# Mutating a minibinder against DNA polymerase III subunit chi

The target is DNA polymerase III subunit chi from Betaproteobacteria.

Target sequence: MSDVEFHAQAPDKLLYACRLLRKAAASAARVLVTADAPTLAQIDQQLWAFSSTEFVPHCFEDAPAQVRCNSPIVLTPILSEKAEQTILLNLGSAVPAGFEQFARIIEIVSDDEDDKRQARSRWKHYSASGCQLSSRKLQARATS

Starting binder: NSYEDLSEEAKEQLEELYEEMYKLVQEEFKKVEDSLGKELTNYEKVLIFFIIKKFFEEEYKDEFEEILKNQ

Computed backbone of the complex, before any changes:
């Protein structure tokens, strides 16, 4: 049974994803990230250029095995049947096949109406699959 | 024991310890790049990160075990 957490009202979905992944890389967590190929290319670029002094260590699933097995974050368009990671970050529009193997699933929802509609569809899918669902709202602007 | 099964207090303590590790990683990358006069490639950085993480986890083994023991 998977715990699925929706992070809603992200004003910049990919920036928020990068911040989450940076935090994960500075921990014991091992995260698999799934999305379509163009989105994966975008987040890959942003993770390497996270700031002038930082990057977020990661690789694609097809990286050499030594790199992939030792990376805290692996990007893949399709989930393998026996993923080593216990956390999935889904940046795709649909629930990925094989999601059931992950103990924790993180979903991010922006303020875009089409994105919210697609997220409601994913919520229903996870709910129908027996997942435990929760959500949190991210502030659209910094609170003081 | 997987990360997800830890108490929130243990997760916070581990995150603080790994945050220190990440600072050391960034310092080491800067030293290596300065010494070589060039930037490391992306996958070189991943491999060096892994080496430092393993070294850090061994050097701070007692601290990690203390956090996990108090679960």
């Amino acid at each position: 049974m998977s715990d699925v957490e929706f992070h809603a009202q992200a004003p910049d979905k990919l920036l928020y994803a990068c911040r989450l992944l940076r935090k994960a890389a500075a921990s014991a967590a091992r995260v698999l990230v799934t999305a379509d190929a163009p989105t994966l290319a975008q987040i890959d670029q942003q993770l390497w250029a996270f700031s002038s002094t930082e990057f977020v260590p990661h690789c694609f699933e097809d990286a050499p095995a030594q790199v992939r097995c030792n990376s805290p974050i692996v990007l893949t368009p399709i989930l393998s049947e026996k993923a080593e990671q216990t956390i999935l970050l889904n940046l795709g529009s649909a629930v990925p096949a094989g999601f059931e193997q992950f103990a924790r699933i993180i979903e991010i929802v922006s303020d875009d109406e089409d994105d919210k509609r697609q997220a409601r569809s994913r919520w229903k899918h996870y709910s129908a699959s027996g997942c435990q669902l929760s959500s949190r709202k991210l502030q659209a602007r910094a609170t003081s | 024991n997987s990360y997800e099964d830890l108490s929130e207090e243990a997760k916070e303590q581990l995150e603080e310890l790994y945050e220190e590790m990440y600072k050391l990683v960034q310092e080491e990358f800067k030293k290596v790049e300065d010494s070589l006069g060039k930037e490391l490639t992306n996958y070189e950085k991943v491999l060096i990160f892994f080496i430092i993480k393993k070294f850090f986890e061994e050097e701070y083994k007692d601290e990690f075990e203390e956090i996990l023991k108090n679960q």

All structures and binding outcomes here are computed predictions, with no experiment behind them.

## Leu47 to Val, Phe49 to Val, Lys53 to Leu

The predicted affinity conferred by these mutations trails that of the parent sequence, the best design so far, which stays in place until a mutant beats it. In the parent's second helix, Leu47 rests on target Gln66 and Val67, Phe49 covers target Pro57 and Pro72, and Lys53 hydrogen-bonds to the backbone of target Ser27. The mutant has no reliable pose, perhaps because valines reach less far and leucine cannot make that bond.

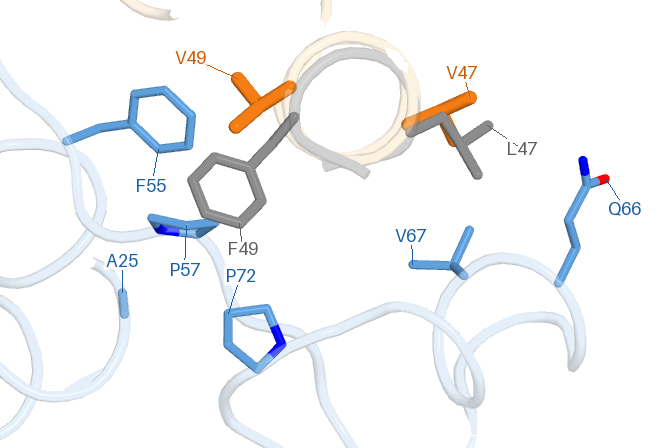
Phe49 to Val and Leu47 to Val, overlaid on the parent's pose near target Pro57 and Val67, with old side chains gray, new ones orange and target residues blue. In every panel, a dashed line is a polar contact in that particular model; the discussion ignores those that don't recur across predictions.

## Asn42 to Met, Tyr43 to Glu

Carrying this pair, the binder forms a weaker predicted interaction than the parent sequence. Both original helix 2 residues touch target Trp48, and Tyr43 extends over target Cys59, Ala63, Pro64 and Val67. A charged glutamate probably suits this nonpolar patch poorly, though the mutant's placement is uncertain.

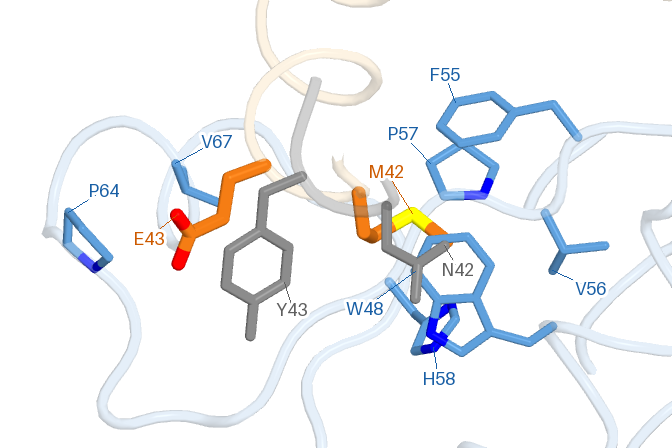
Tyr43 to Glu and Asn42 to Met near target Trp48, Pro64 and Val67.

## Tyr18 to Gln, Gln26 to Phe, Asn42 to Phe

These mutations leave the binder's modelled hold looser than the parent's, with no dependable pose. In helix 1, Tyr18 lies against target Ala26 and Ser27, while Gln26 only grazes target Thr53, Glu54 and Phe55. Losing the ring at 18 may cost packing, or Phe42 may crowd target Trp48.

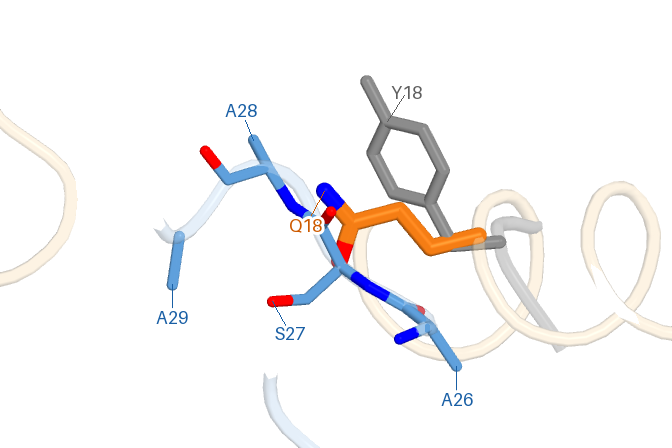
Tyr18 to Gln, overlaid on the parent's pose near target Ala26 and Ser27.

## Glu4 to Gln, Tyr22 to Phe, Leu47 to Ala

The computed affinity of this mutant falls short of the parent's, and its position is unresolved. Glu4, in the binder's opening loop, just brushes target Arg104; Tyr22, in helix 1, sits on target Arg22 and Ala26. Phenylalanine lacks tyrosine's hydroxyl, and Ala47 is probably too short to reach target Val67. Either could matter.

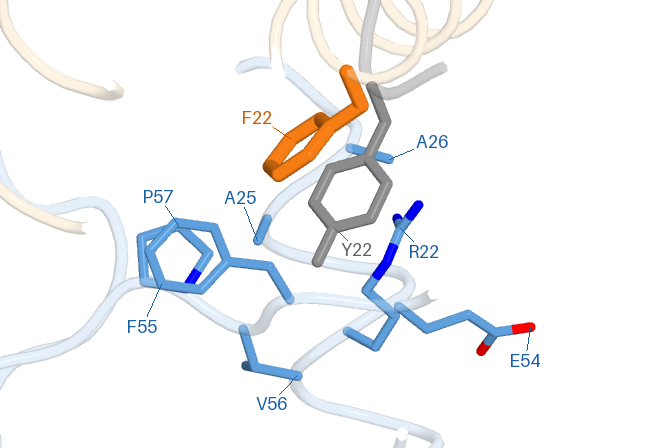
Tyr22 to Phe beside target Arg22 and Ala26.

## Tyr3 to His, Tyr43 to Arg, Val46 to Ile

With these mutations, the predicted interaction is weaker than the parent's and has no settled geometry. Loop residue Tyr3 makes no lasting target contact, whereas Val46 in helix 2 nestles among target Trp48, Pro57, Val67 and Ser71. Isoleucine keeps that position hydrophobic, so the charge at 43 is the likelier suspect.

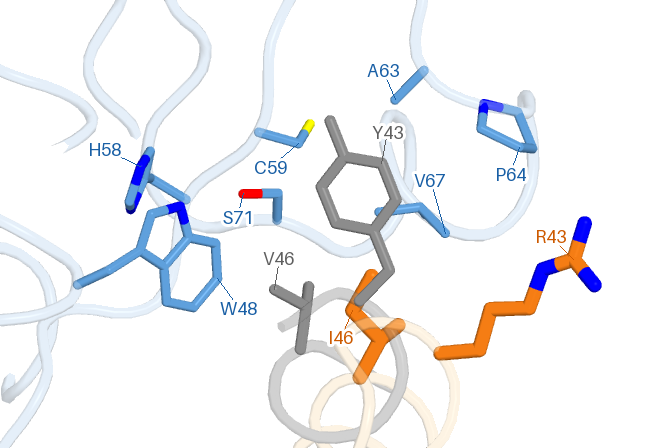
Tyr43 to Arg and Val46 to Ile, overlaid on the parent's pose near target Trp48 and Val67.

## Tyr22 to Phe, Asn42 to Gln, Val46 to Glu

This combination loosens the predicted grip relative to the parent sequence, and no trustworthy pose emerges. The mutations at 22 and 42 are conservative, but Glu46 would put a carboxylate in valine's largely hydrophobic niche, where shedding water is likely to be costly.

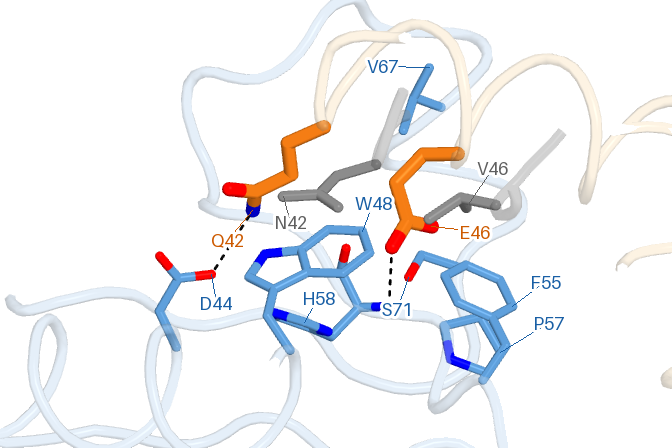
Val46 to Glu and Asn42 to Gln near target Trp48, Pro57 and Val67.

## Glu15 to Trp, Asn42 to Leu, Leu47 to His

The affinity expected from these mutations is below the parent's. Glu15 in helix 1 lightly touches target Lys23, and tryptophan removes that charge complementarity. Leu42 adds bulk by target Trp48, and His47 adds polarity by target Val67. Without a credible pose, the cause stays open.

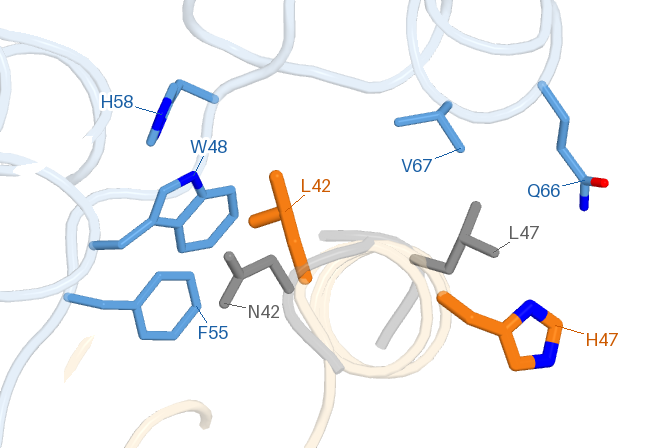
Asn42 to Leu and Leu47 to His, overlaid on the parent's pose near target Trp48 and Val67.

## Lys45 to Leu, Phe50 to Leu

Carrying both leucines, the binder is predicted to interact more weakly than the parent sequence. In helix 2, Lys45 leans on target Phe55 and Phe50 on target Asn70. Leucine could in principle pack at either site, so these contacts do not explain why the mutant fails to dock convincingly.

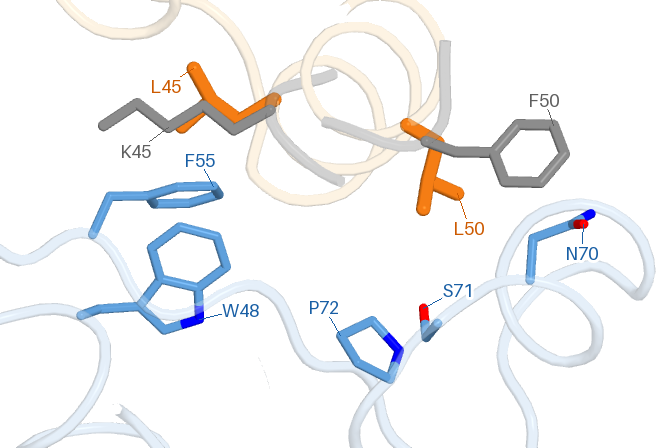
Phe50 to Leu and Lys45 to Leu near target Asn70 and Phe55.

## Glu4 to Arg, Tyr22 to Phe, Lys45 to Arg

These mutations leave the computed hold looser than the parent's and the pose in doubt. Arg4 reverses a charge near target Arg104, inviting repulsion, while Arg45 keeps its charge but broadens the tip. Phe22 again appears in a losing mutant, though never alone.

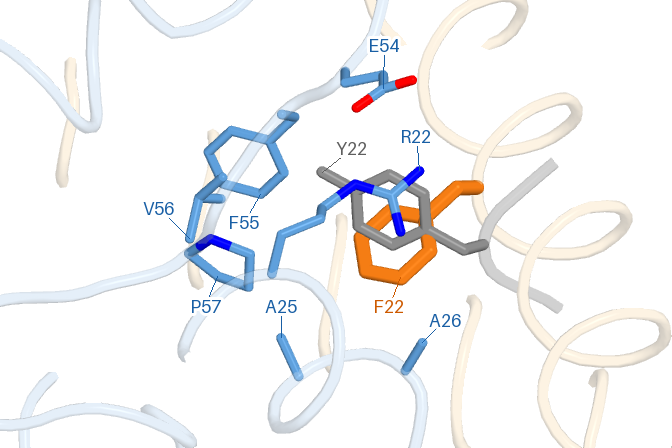
Tyr22 to Phe near target Arg22, Ala25 and Ala26.

## Tyr22 to Gly, Tyr43 to Asp

The predicted affinity conferred by this pair trails the parent's, with no firm placement. Each helix loses an interface ring. Glycine offers target Arg22 and Ala26 no side chain and may destabilize helix 1, while Asp43 brings another charge to the patch around target Pro64.

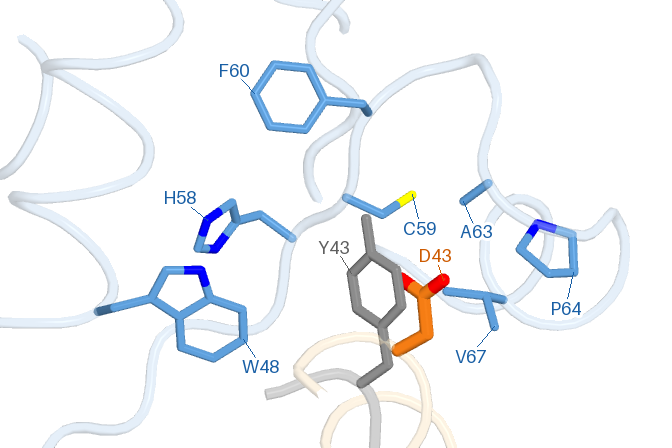
Tyr43 to Asp near target Trp48, Pro64 and Val67.

## Tyr3 to Met, Tyr22 to Lys, Gln26 to Asp

With these mutations, the binder forms a weaker modelled interaction than the parent sequence and cannot be positioned reliably. Lys22 replaces a ring with a positive charge beside target Arg22, and Asp26 brings a negative one near target Glu54. Repulsion is plausible at both.

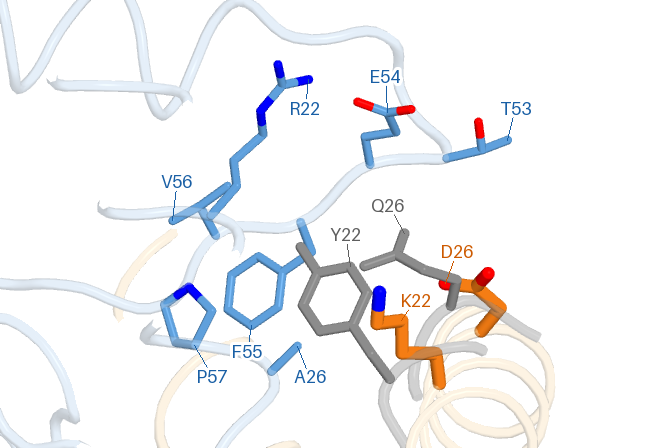
Tyr22 to Lys and Gln26 to Asp near target Arg22 and Glu54.

## Tyr18 to Trp, Val46 to Ile

This pair leaves the predicted hold far tighter than the parent's, and the mutant becomes the parent sequence. Trp18 keeps target Ala26 and Ser27 and also reaches target Lys23, while binder Tyr22 gains a hydrogen bond to the backbone of target Arg22. Ile46 retains target Pro57, Val67 and Ser71 but loses Trp48. Binder Tyr43 also leaves target Cys59, and binder Leu47 leaves target Gln66 and Val67. The broader indole may seat helix 1 better, but neither mutation is tested alone.

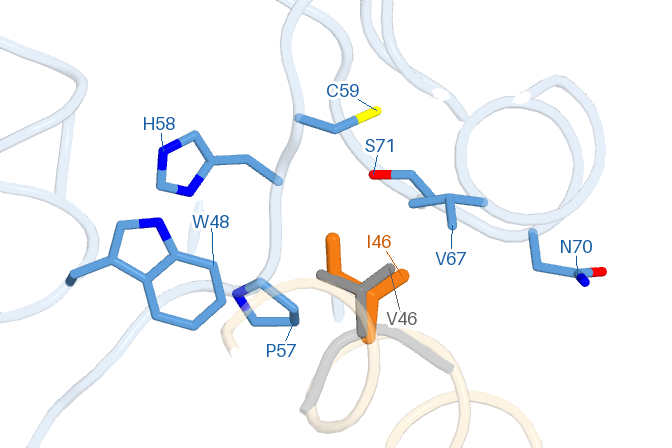
Val46 to Ile among target Pro57, Val67 and Ser71.

## Ser35 to Lys, Lys45 to Arg

The computed affinity conferred by this pair is lower than the new parent's. Position 35 in helix 1 has no persistent target contact before or after. Arg45 settles against target Trp48, which Lys45 only skims in this parent, but binder Phe49 loses target Phe55. The added contact may come at the expense of neighboring packing.

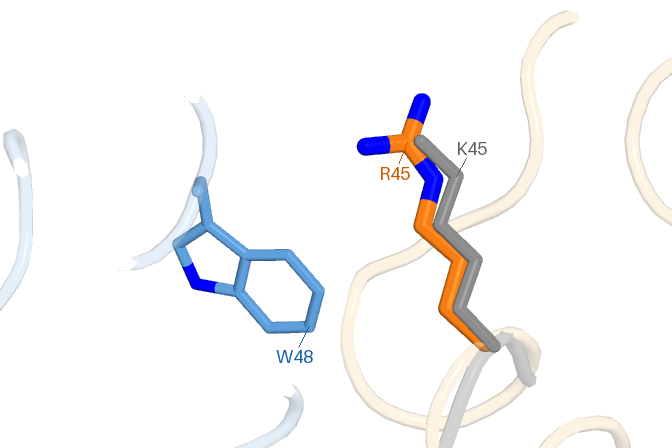
Lys45 to Arg beside target Trp48.

## Tyr22 to Gln, Gln26 to Lys, Lys53 to Ser

Carrying these mutations, the binder forms a far weaker predicted interaction than the parent sequence. The pose shifts: Gln22 abandons target Arg22 and Ala26 for Glu54 and the Phe55 backbone, Lys26 bonds to the target's Ser52 backbone, and Ser53 loses target Ala26 and Ser27.

Binder Trp18 trades target Ser27 for Ala25 and Glu54, binder Glu15 switches its salt bridge from target Lys23 to Arg22, and binder Glu4 loses its bridge to target Arg136. The new polar contacts apparently cannot replace the old anchors.

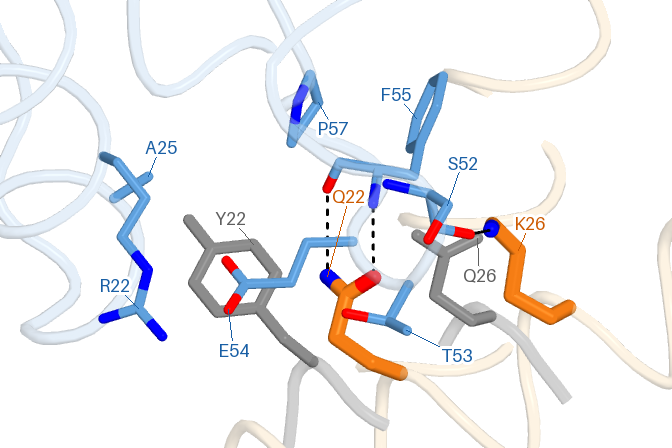
Tyr22 to Gln and Gln26 to Lys near target Arg22, Ser52 and Phe55.

## Lys11 to Gln, Phe49 to Tyr

These mutations leave the modelled hold much looser than the parent's, without a reliable pose. Lys11 in helix 1 has no regular target partner, whereas Phe49 now fits against target Ala25, Phe55 and Pro57. A hydroxyl in that nonpolar space may clash or lack a hydrogen-bond partner.

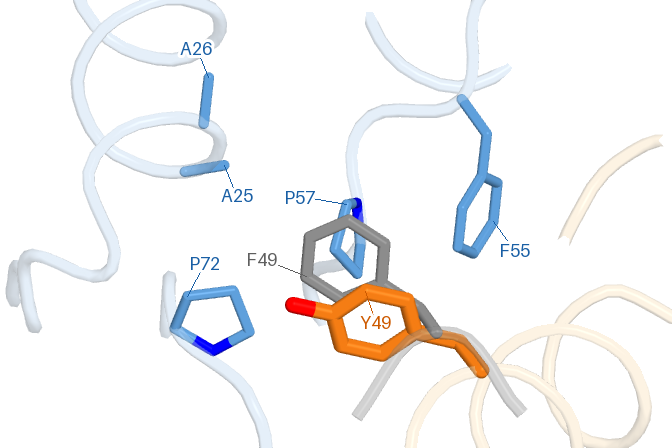
Phe49 to Tyr among target Ala25, Phe55 and Pro57.

## Asn42 to Pro, Ile46 to Val, Phe50 to Ile

The predicted affinity conferred by these mutations exceeds the parent's, and all three carry forward. Pro42 stays on target Trp48, and Ile50 on target Asn70. The restored Val46 adds target His58 to Pro57, Val67 and Ser71. Binder Leu47 regains target Val67, although binder Phe49 loses target Phe55. Proline may stiffen the start of helix 2, and smaller side chains may let it sit closer, but their contributions cannot be separated.

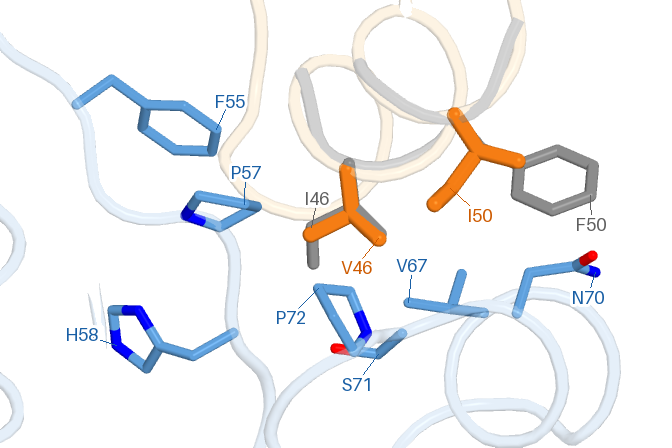
Ile46 to Val and Phe50 to Ile near target His58, Val67 and Asn70.

## Lys45 to Arg, Phe49 to Tyr

With this pair, the computed interaction is far weaker than the new parent's, and docking is uncertain. In the parent, Lys45 lies on target Trp48 and Phe49 on target Ala25 and Pro57. Both mutations enlarge the side chain's tip, and both have accompanied earlier losses, suggesting little spare room.

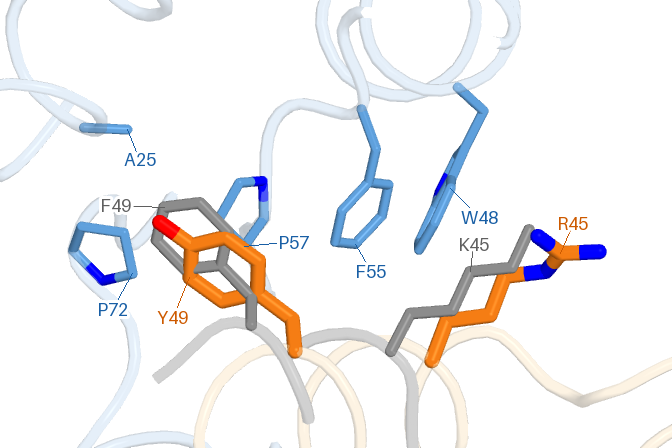
Phe49 to Tyr and Lys45 to Arg near target Pro57 and Trp48.

## Pro42 to Met, Tyr43 to Phe

These mutations leave the predicted hold far looser than the parent's. Met42 touches target His58 as well as Trp48, but Phe43 keeps only target Val67, giving up Ala63 and Pro64. Binder Val46 loses target His58, and binder Leu47 loses target Val67. Methionine's length or the missing hydroxyl may unseat this end of helix 2.

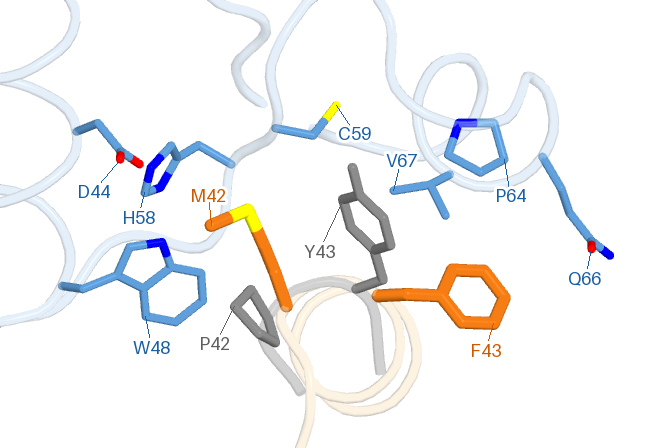
Tyr43 to Phe and Pro42 to Met near target Trp48, His58 and Val67.

## The final design and what the target wants

The best design differs from the start by Tyr18 to Trp, Asn42 to Pro and Phe50 to Ile. Its interface is modelled with confidence, and its predicted binding is far better than the start's.

Final binder: NSYEDLSEEAKEQLEELWEEMYKLVQEEFKKVEDSLGKELTPYEKVLIFIIIKKFFEEEYKDEFEEILKNQ

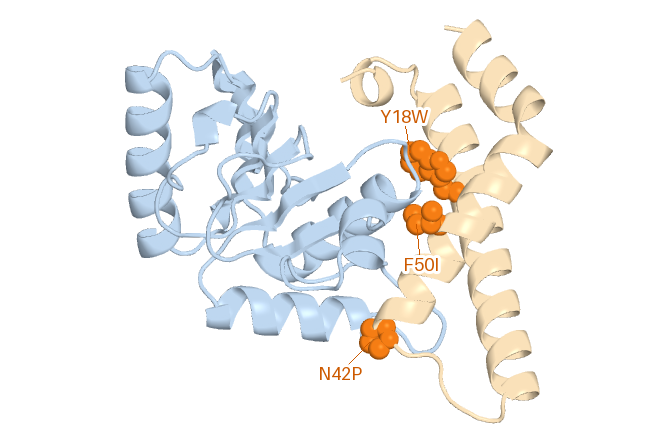
The final complex, with the target pale blue, the binder pale orange and side chains that differ from the start as orange spheres.

Every mutant combines mutations, so individual preferences are inferences. On binder helix 1, the predictions favor aromatic rings: Trp18 over target Ala26 and Ser27, and Tyr22 packed against target Arg22 and bonded to its backbone. Binder Gln26 and Phe29 cover target Phe55, while acidic Glu4, Glu15 and Glu19 pair with target Arg136, Lys23 and Arg22, respectively.

On helix 2, they favor close, mostly hydrophobic packing: Pro42 and the Lys45 chain on target Trp48, Tyr43 across target Ala63, Pro64 and Val67, a small branched residue at 46, Leu47 on target Gln66 and Val67, Phe49 on target Ala25 and Pro57, and Ile50 on target Asn70. Binder Lys53 supplies a hydrogen bond to the target's Ser27 backbone.

The predictions argue against replacing the binder's tyrosines at 22 and 43, charging 43 or 46, shortening 47 or 53, and introducing long side chains at 42, arginine at 45 or tyrosine at 49.